# Reading a minibinder's interface with a plant phosphotransfer protein

The target, a histidine-containing phosphotransfer protein from Pentapetalae: MDALVAQLQMQFRDYTISLYQQGFLDDQFTELKKLQDDGSPDFVAEVLSLFFEDCVKLIGNMARALDQTGTVDFSQVGASVHQLKGSSSSVGAKRVKGLCVTFKEYCEAKNYEGCVRCLQQVDIEYKALKTKLQDMFNLEKQIIQAGGRVPQVDIN

The starting design, an 87-residue minibinder: MKKKKKKKFKELIELFFEFFKSAKDKDLKKALRLFYRLVNIFGNEELEYFLKTLKELESNKFKENFDDQRKLIAKWYIKMVENMLED

Predicted starting complex, target first:
């Protein structure tokens, strides 16, 4: 049992570090985790759930705005990109945030093809992040079920 | 019409700060969820006002009355809003 806990904790630590190294997360996610305590054990998962809800809503809004007949309203697309940048920044979704910076530039330039490409990449990246975070939470669950504690991970 | 909407957002911000200043620890986590929802519907003017107020709370004598958790939450809010306003 102690050997299993140690193995799972090592897997969790290595996996978490890899998410930062691959740019899925930045240190804002570390700040978010600091707010979770025994009185709110699901806090990070709850905030992430709100972020993923925002992704679905905002991607849908942008897709509809880009698919309008006639002139595309890039101001409307830009407003959605602005909100997505805020949401992704708040949870430390580094890749999604980075795409929002590029996406905003395409909106300002009224570059339809660039906006479509960025929207497609945003959809890919938020879904990838969601899967990665689900795997991370599954490791946490396994540690707890084995009788261990989820370790603090030193990213620096 | 835009005036009425702008006034409503300002009132929501002020109400949130009154709640944040007086809330107990377990209610602060719920306030974080509410705050997250509110700031994601704000425009830049509302966010700039929010940021100014957060920085005033973080920097003045009200900090001495805040516990460590509330101070950490205020710093998290400031960093979040700064990222939202950043290009």
């Amino acid at each position: 049992m102690d050997a299993l806990v140690a193995q799972l904790q090592m897997q969790f630590r290595d996996y978490t570090i890899s998410l930062y190294q691959q740019g899925f997360l930045d240190d804002q996610f570390t700040e978010l985790k600091k707010l979770q305590d025994d009185g709110s054990p699901d806090f990070v998962a709850e905030v992430l759930s709100l972020f993923f809800e925002d992704c679905v809503k905002l991607i849908g809004n942008m897709a509809r705005a880009l698919d309008q007949t006639g002139t595309v309203d890039f101001s409307q697309v830009g407003a959605s990109v602005h909100q997505l940048k805020g949401s992704s920044s708040s949870v430390g979704a580094k890749r999604v945030k980075g795409l929002c910076v590029t996406f905003k530039e395409y909106c300002e330039a009224k570059n339809y093809e660039g906006c479509v490409r960025c929207l497609q990449q945003v959809d890919i990246e938020y879904k990838a992040l969601k899967t990665k975070l689900q795997d991370m939470f599954n490791l946490e669950k396994q540690i707890i079920q084995a009788g261990g504690r989820v370790p603090q991970v030193d990213i620096n | 019409m835009k005036k009425k909407k702008k006034k409503k957002f300002k009132e929501l911000i002020e109400l949130f700060f009154e709640f944040f200043k007086s809330a107990k620890d377990k209610d602060l986590k719920k306030a974080l969820r509410l705050f997250y929802r509110l700031v994601n519907i704000f425009g830049n003017e509302e966010l700039e006002y929010f940021l100014k107020t957060l920085k005033e709370l973080e920097s003045n004598k009200f900090k001495e009355n805040f516990d460590d958790q509330r101070k950490l939450i205020a710093k998290w809010y400031i960093k979040m809003v700064e990222n939202m306003l950043e290009d």

The site is mostly helical. On the target, Leu32, Leu35, Phe43, Val47 and Leu50 form a hydrophobic surface bordered by acidic residues, beside a stretch of small ones: Gly86, Ser87, Ser89 and Ser90. The binder meets it mainly with helices 2 and 5.

All structures and changes in binding described here are computed, and none is measured. Each variant is compared with the template, the best design so far, which is initially the starting design. Substitutions always refer to the binder.

## Helix 2 and the start of helix 5

Q: What happens when Asn40Ser and Ile41Pro enter helix 2 together?

A: Predicted affinity is essentially unchanged. Asn40 packs against the target's Ser87 and hydrogen-bonds to it, whereas serine only grazes His82 and Gln83. Position 41 makes little contact as either residue. The asparagine's hydrogen bond therefore seems dispensable.

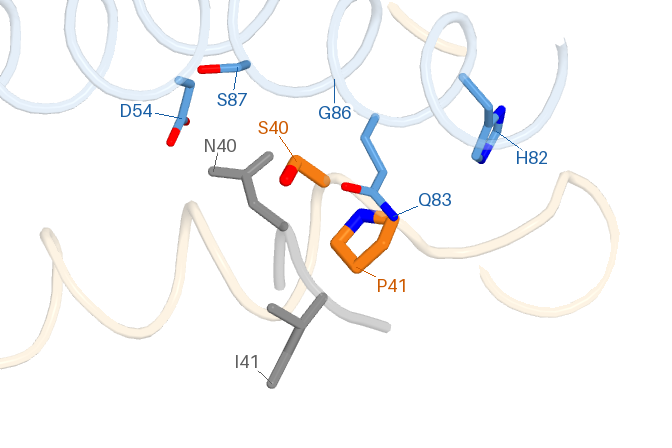
Asn40Ser and Ile41Pro near the target's His82, Gln83 and Ser87, with old side chains gray, new ones orange and target residues blue. Throughout, dashed lines are the polar contacts of just the one model drawn; only those that persist from model to model count as bonds in the text.

Q: Does Gln69Asn, in helix 5, make a difference?

A: It is predicted to leave binding much as it is. Glutamine brushes the target's Leu35, and the shorter amide brushes Asp37, so one marginal contact replaces another.

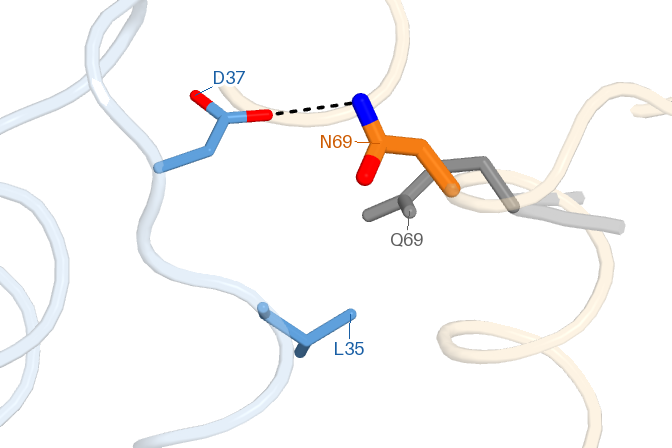
Gln69Asn with the target's Leu35 and Asp37.

Q: What about Leu72Arg, a turn further along?

A: Predicted affinity holds steady. Both side chains lie just within reach of the target's Lys34 and Leu35, probably too loosely for the added charge to matter.

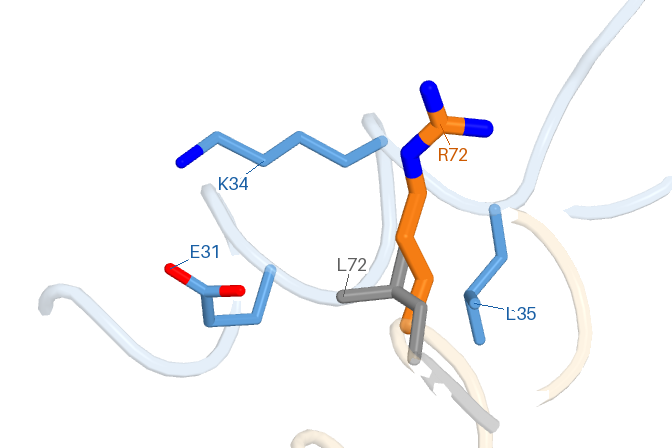
Leu72Arg beside the target's Glu31, Lys34 and Leu35.

## Around the target's Asp37 and Phe43

Q: How does the charge reversal Lys29Glu fare in helix 2?

A: Predicted affinity falls, and the variant cannot be placed on the target with confidence. Lys29 forms a salt bridge with the target's Asp37, hydrogen-bonds to the Leu35 backbone and lies against Ser40 and Phe43. Glutamate would plausibly repel Asp37, though its contacts are unknown.

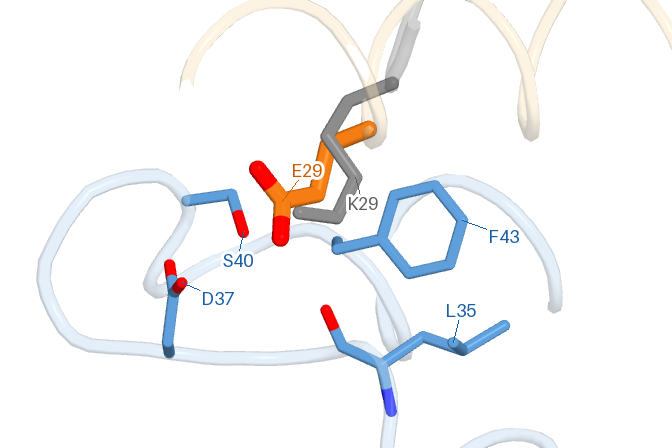
Lys29Glu with the target's Leu35, Asp37, Ser40 and Phe43.

Q: And Lys29Asn?

A: Predicted affinity stays level. Asparagine gives up the salt bridge and backbone bond, but still rests on the target's Ser40 and Phe43 and adds a hydrogen bond to Ser40. This suggests that glutamate's trouble is its negative charge, more than the missing lysine.

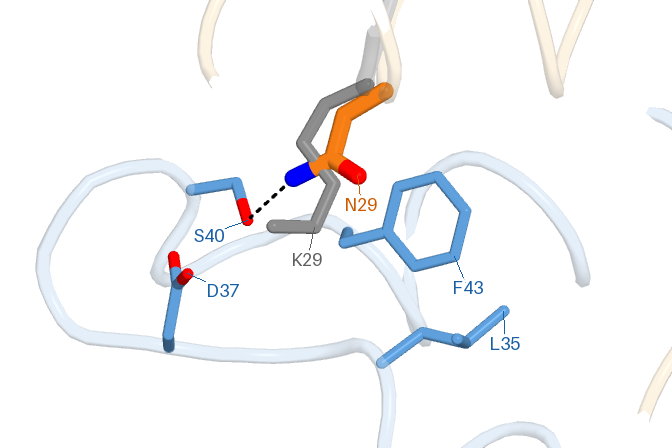
Lys29Asn with the target's Leu35, Asp37, Ser40 and Phe43.

Q: What follows from Leu32Phe in helix 2, paired with Glu86Asp in the tail?

A: The pair has no clear predicted effect. The binder's Leu32 touches Phe43, while phenylalanine also reaches the target's Leu32, Leu35 and Val47. Position 86 stays loosely near Lys85. Broader hydrophobic contact evidently need not bring a gain.

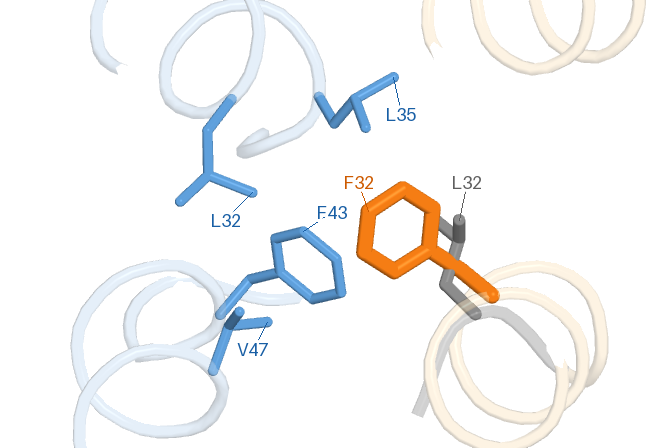
Leu32Phe among the target's Leu32, Leu35, Phe43 and Val47.

## The edges of the interface

Q: What does Met84Phe do at the end of helix 5?

A: Predicted affinity hardly moves. Methionine covers the target's Gly86; phenylalanine covers Ser87 too, and its backbone hydrogen-bonds to His82. Meanwhile the binder's Met80 loses touch with Ser90 and its Lys79 loses a salt bridge to Asp27, so gains and losses may cancel.

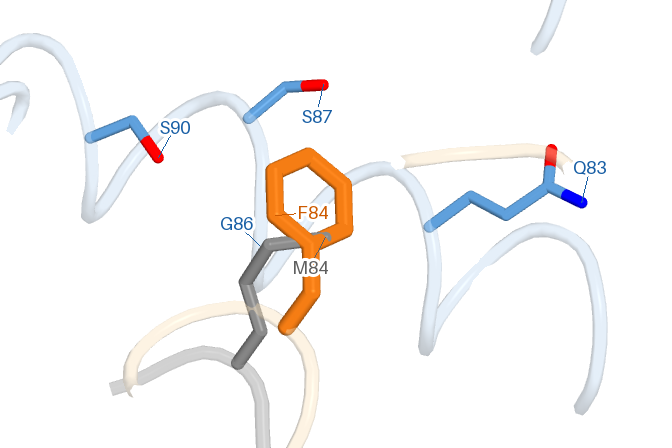
Met84Phe near the target's Gln83, Gly86, Ser87 and Ser90.

Q: How does helix 2 respond to Arg37His?

A: Predicted affinity is about the same. Histidine keeps arginine's packing against the target's Leu50 but loses the salt bridges to Glu53 and Asp54. New hydrogen bonds from the binder's Tyr36 to Ser87 and Ser90 may compensate.

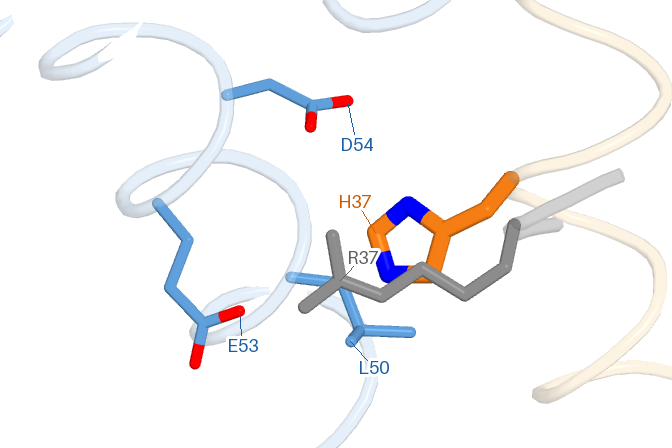
Arg37His with the target's Leu50, Glu53 and Asp54.

Q: What if the tail's charge is reversed by Glu86Arg?

A: No real change in binding is predicted. Glutamate merely skims the target's Lys85 and Lys97, and arginine skims only Lys85. Charge probably counts for little at such a loose contact.

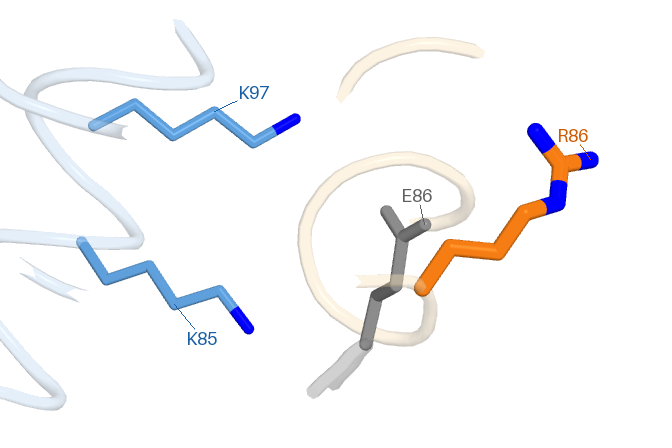
Glu86Arg near the target's Lys85 and Lys97.

Q: Does Asn44Glu, in helix 3, alter anything?

A: Predicted affinity is again similar. Asparagine lies at the fringe of the target's His82, and glutamate finds no lasting partner, so little appears to be at stake.

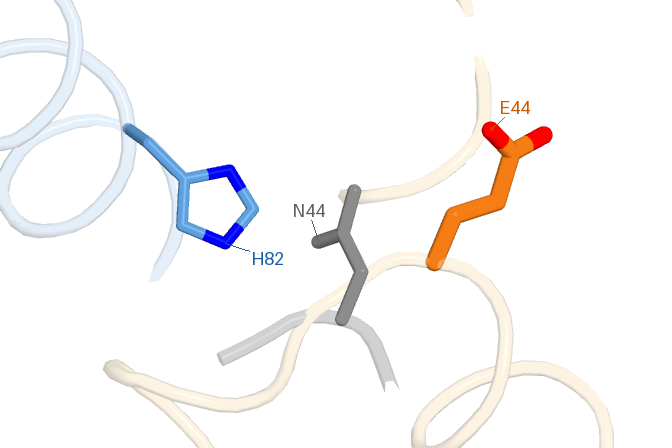
Asn44Glu near the target's His82.

Q: What comes of combining Lys29Arg with Ile41Val in helix 2?

A: Together they leave predicted affinity where it is. Arginine retains lysine's contacts, including the salt bridge to the target's Asp37, and adds a hydrogen bond to Ser40. Valine, like isoleucine, only grazes Gln83. Both substitutions preserve the original chemistry.

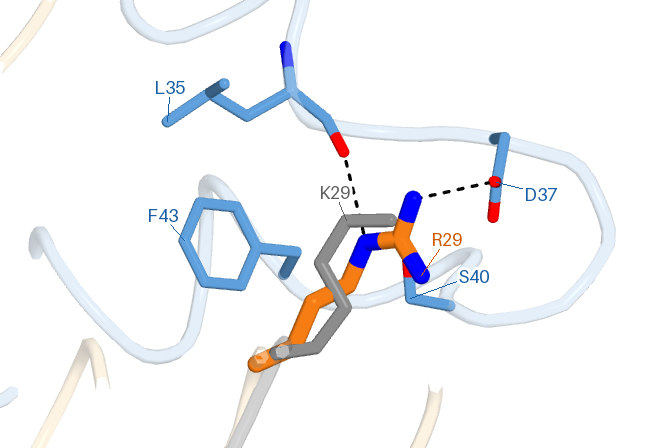
Lys29Arg with the target's Leu35, Asp37, Ser40 and Phe43.

Q: How does helix 5 take Gln69Ile?

A: This is predicted to weaken binding, with no reliable bound arrangement emerging. Glutamine's faint contact with the target's Leu35 does not explain that. Since asparagine is tolerated, the position may prefer a polar residue to a branched hydrophobic one.

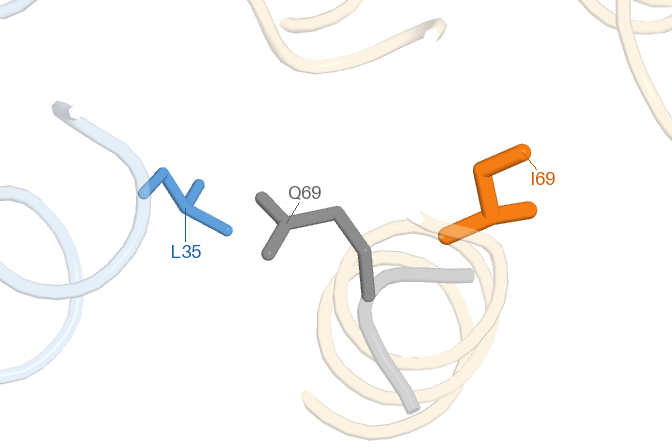
Gln69Ile beside the target's Leu35, with the variant overlaid on the template's pose.

## Around the target's Gly86 and Ser87

Q: What is the effect of Asn40Leu in helix 2?

A: Predicted affinity rises sharply, and this variant becomes the template. Leucine gives up the hydrogen bond to the target's Ser87 and packs across Gln83, Gly86 and Ser87, while the binder's Tyr36 now hydrogen-bonds to Ser87. Glycine, lacking a side chain, leaves a shallow hollow that leucine probably fills without burying a polar group. The earlier serine variant offers no such cover.

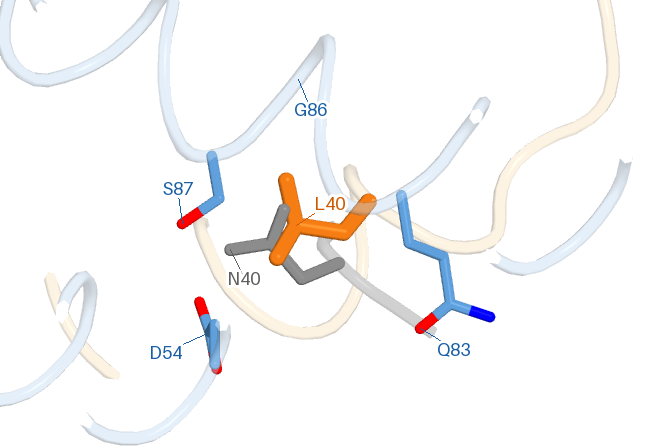
Asn40Leu with the target's Gln83, Gly86 and Ser87.

Q: With Leu40 in place, what does Met84His do in helix 5?

A: Predicted affinity is much lower. Histidine still lies on the target's Gly86 and gains a backbone hydrogen bond to His82, while the binder's Trp76 loses contact with Gln28 and its Arg37 loses a bond to the Leu50 backbone. Phenylalanine is tolerated here, albeit on the earlier template, so burying a polar ring is a likelier cost than bulk.

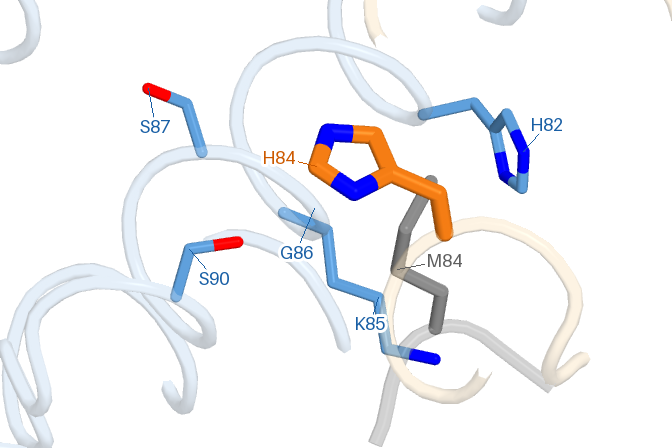
Met84His near the target's His82, Lys85, Gly86 and Ser87.

Q: What happens when Tyr36Phe removes a hydroxyl from helix 2?

A: The substitution is predicted to impair binding. The ring still sits against the target's Leu50, Ser87 and Ser90, but the hydrogen bonds to Asp54 and Ser87 disappear, as does the salt bridge from the binder's Lys75 to Glu31. The hydroxyl seems to suit this partly polar pocket.

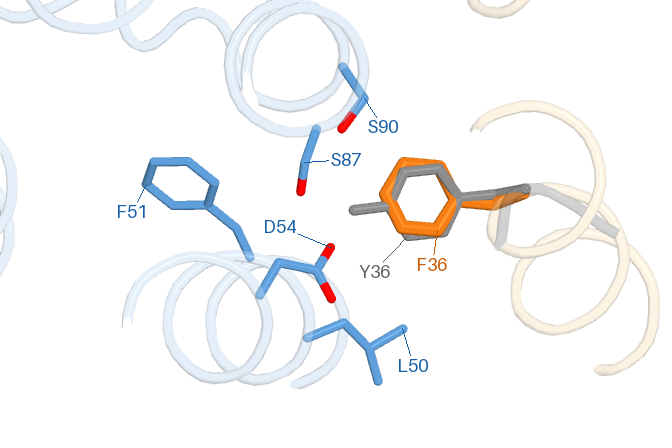
Tyr36Phe among the target's Leu50, Asp54, Ser87 and Ser90.

## Along helix 5 and across to helix 2

Q: What about Asn83Phe, near the end of helix 5?

A: Predicted affinity is higher, and Phe83 joins Leu40 in the template. Asparagine touches the target's Ser89 and Lys97; phenylalanine extends to Lys85 and Val101 as well. Lysines have long hydrocarbon stems, which together with valine plausibly make a good seat for an aromatic ring.

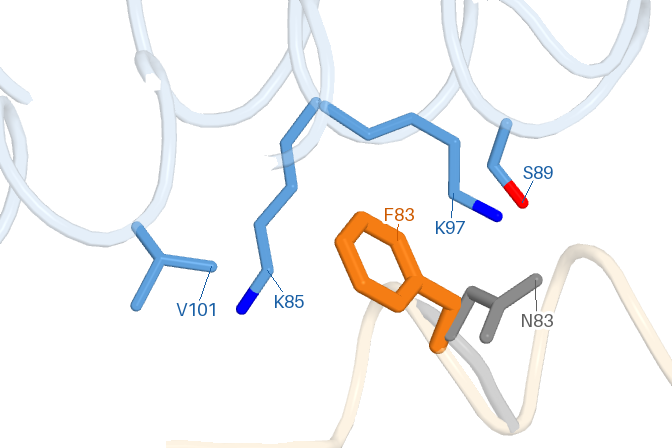
Asn83Phe with the target's Lys85, Ser89, Lys97 and Val101.

Q: How do Arg33Lys in helix 2 and Met80Leu in helix 5 fare together?

A: The pair is predicted to strengthen binding, and both are carried forward. Lysine keeps the salt bridge to the target's Glu46 and the packing on Phe43 and Val47, but leaves Leu50. Leucine adds Ser89 to methionine's contacts with Gly86 and Ser90. Neither is tested alone, so neither can take the credit. The binder's Gln69 gains a hydrogen bond to Asp37, while Tyr36 loses those to Asp54 and Ser87, so these particular tyrosine bonds seem not to be essential.

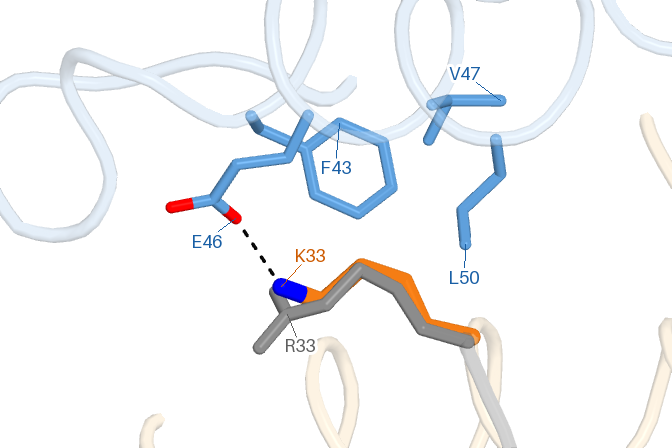
Arg33Lys with the target's Phe43, Glu46, Val47 and Leu50.

Q: What does Gln69Asn do on this template?

A: Predicted affinity shows no clear shift, and the template stands. Asparagine drops glutamine's hydrogen bond to the target's Asp37 and only brushes Leu35, suggesting that this bond contributes little.

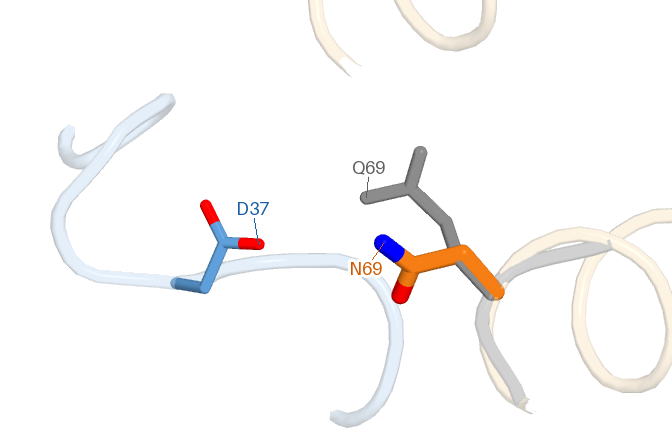
Gln69Asn beside the target's Asp37.

## What the target asks of a binder

The best design carries Arg33Lys, Asn40Leu, Met80Leu and Asn83Phe. Its predicted affinity is far higher than the starting design's, and its interface is modelled with confidence.

Its sequence: MKKKKKKKFKELIELFFEFFKSAKDKDLKKALKLFYRLVLIFGNEELEYFLKTLKELESNKFKENFDDQRKLIAKWYIKLVEFMLED

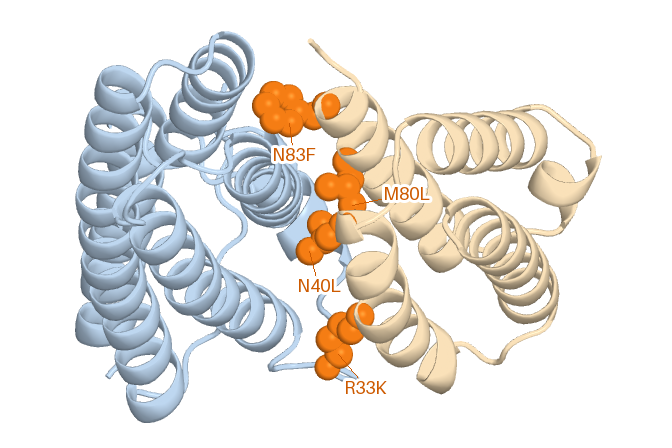
The final complex, with the target pale blue, the binder pale orange and side chains that differ from the start as orange spheres.

The predictions favor hydrophobic cover over the target's small residues. The clearest case is leucine at binder position 40, over Gly86 and Ser87, followed by phenylalanine at 83, against Lys85, Ser89 and Lys97. Leu80 and Met84 extend this cover, although Leu80 is supported only together with Lys33. At position 36, between the target's Leu50 and Ser90, tyrosine is preferred to phenylalanine. The binder's Leu32 and Trp76 meet the hydrophobic surface at Phe43 and Leu35, though Trp76 is never varied.

Around the rim, the binder's Lys29, Lys33, Arg37, Lys75 and Lys79 pair with the target's acidic residues, and its Asp87 pairs with Lys104. Some of these salt bridges appear expendable, since Asn29 and His37 are tolerated. The predictions argue against a negative charge at 29, isoleucine at 69 and, most strongly, histidine at 84, while the substitutions tried at the loosely engaged positions 41, 44, 72 and 86 offer no gain.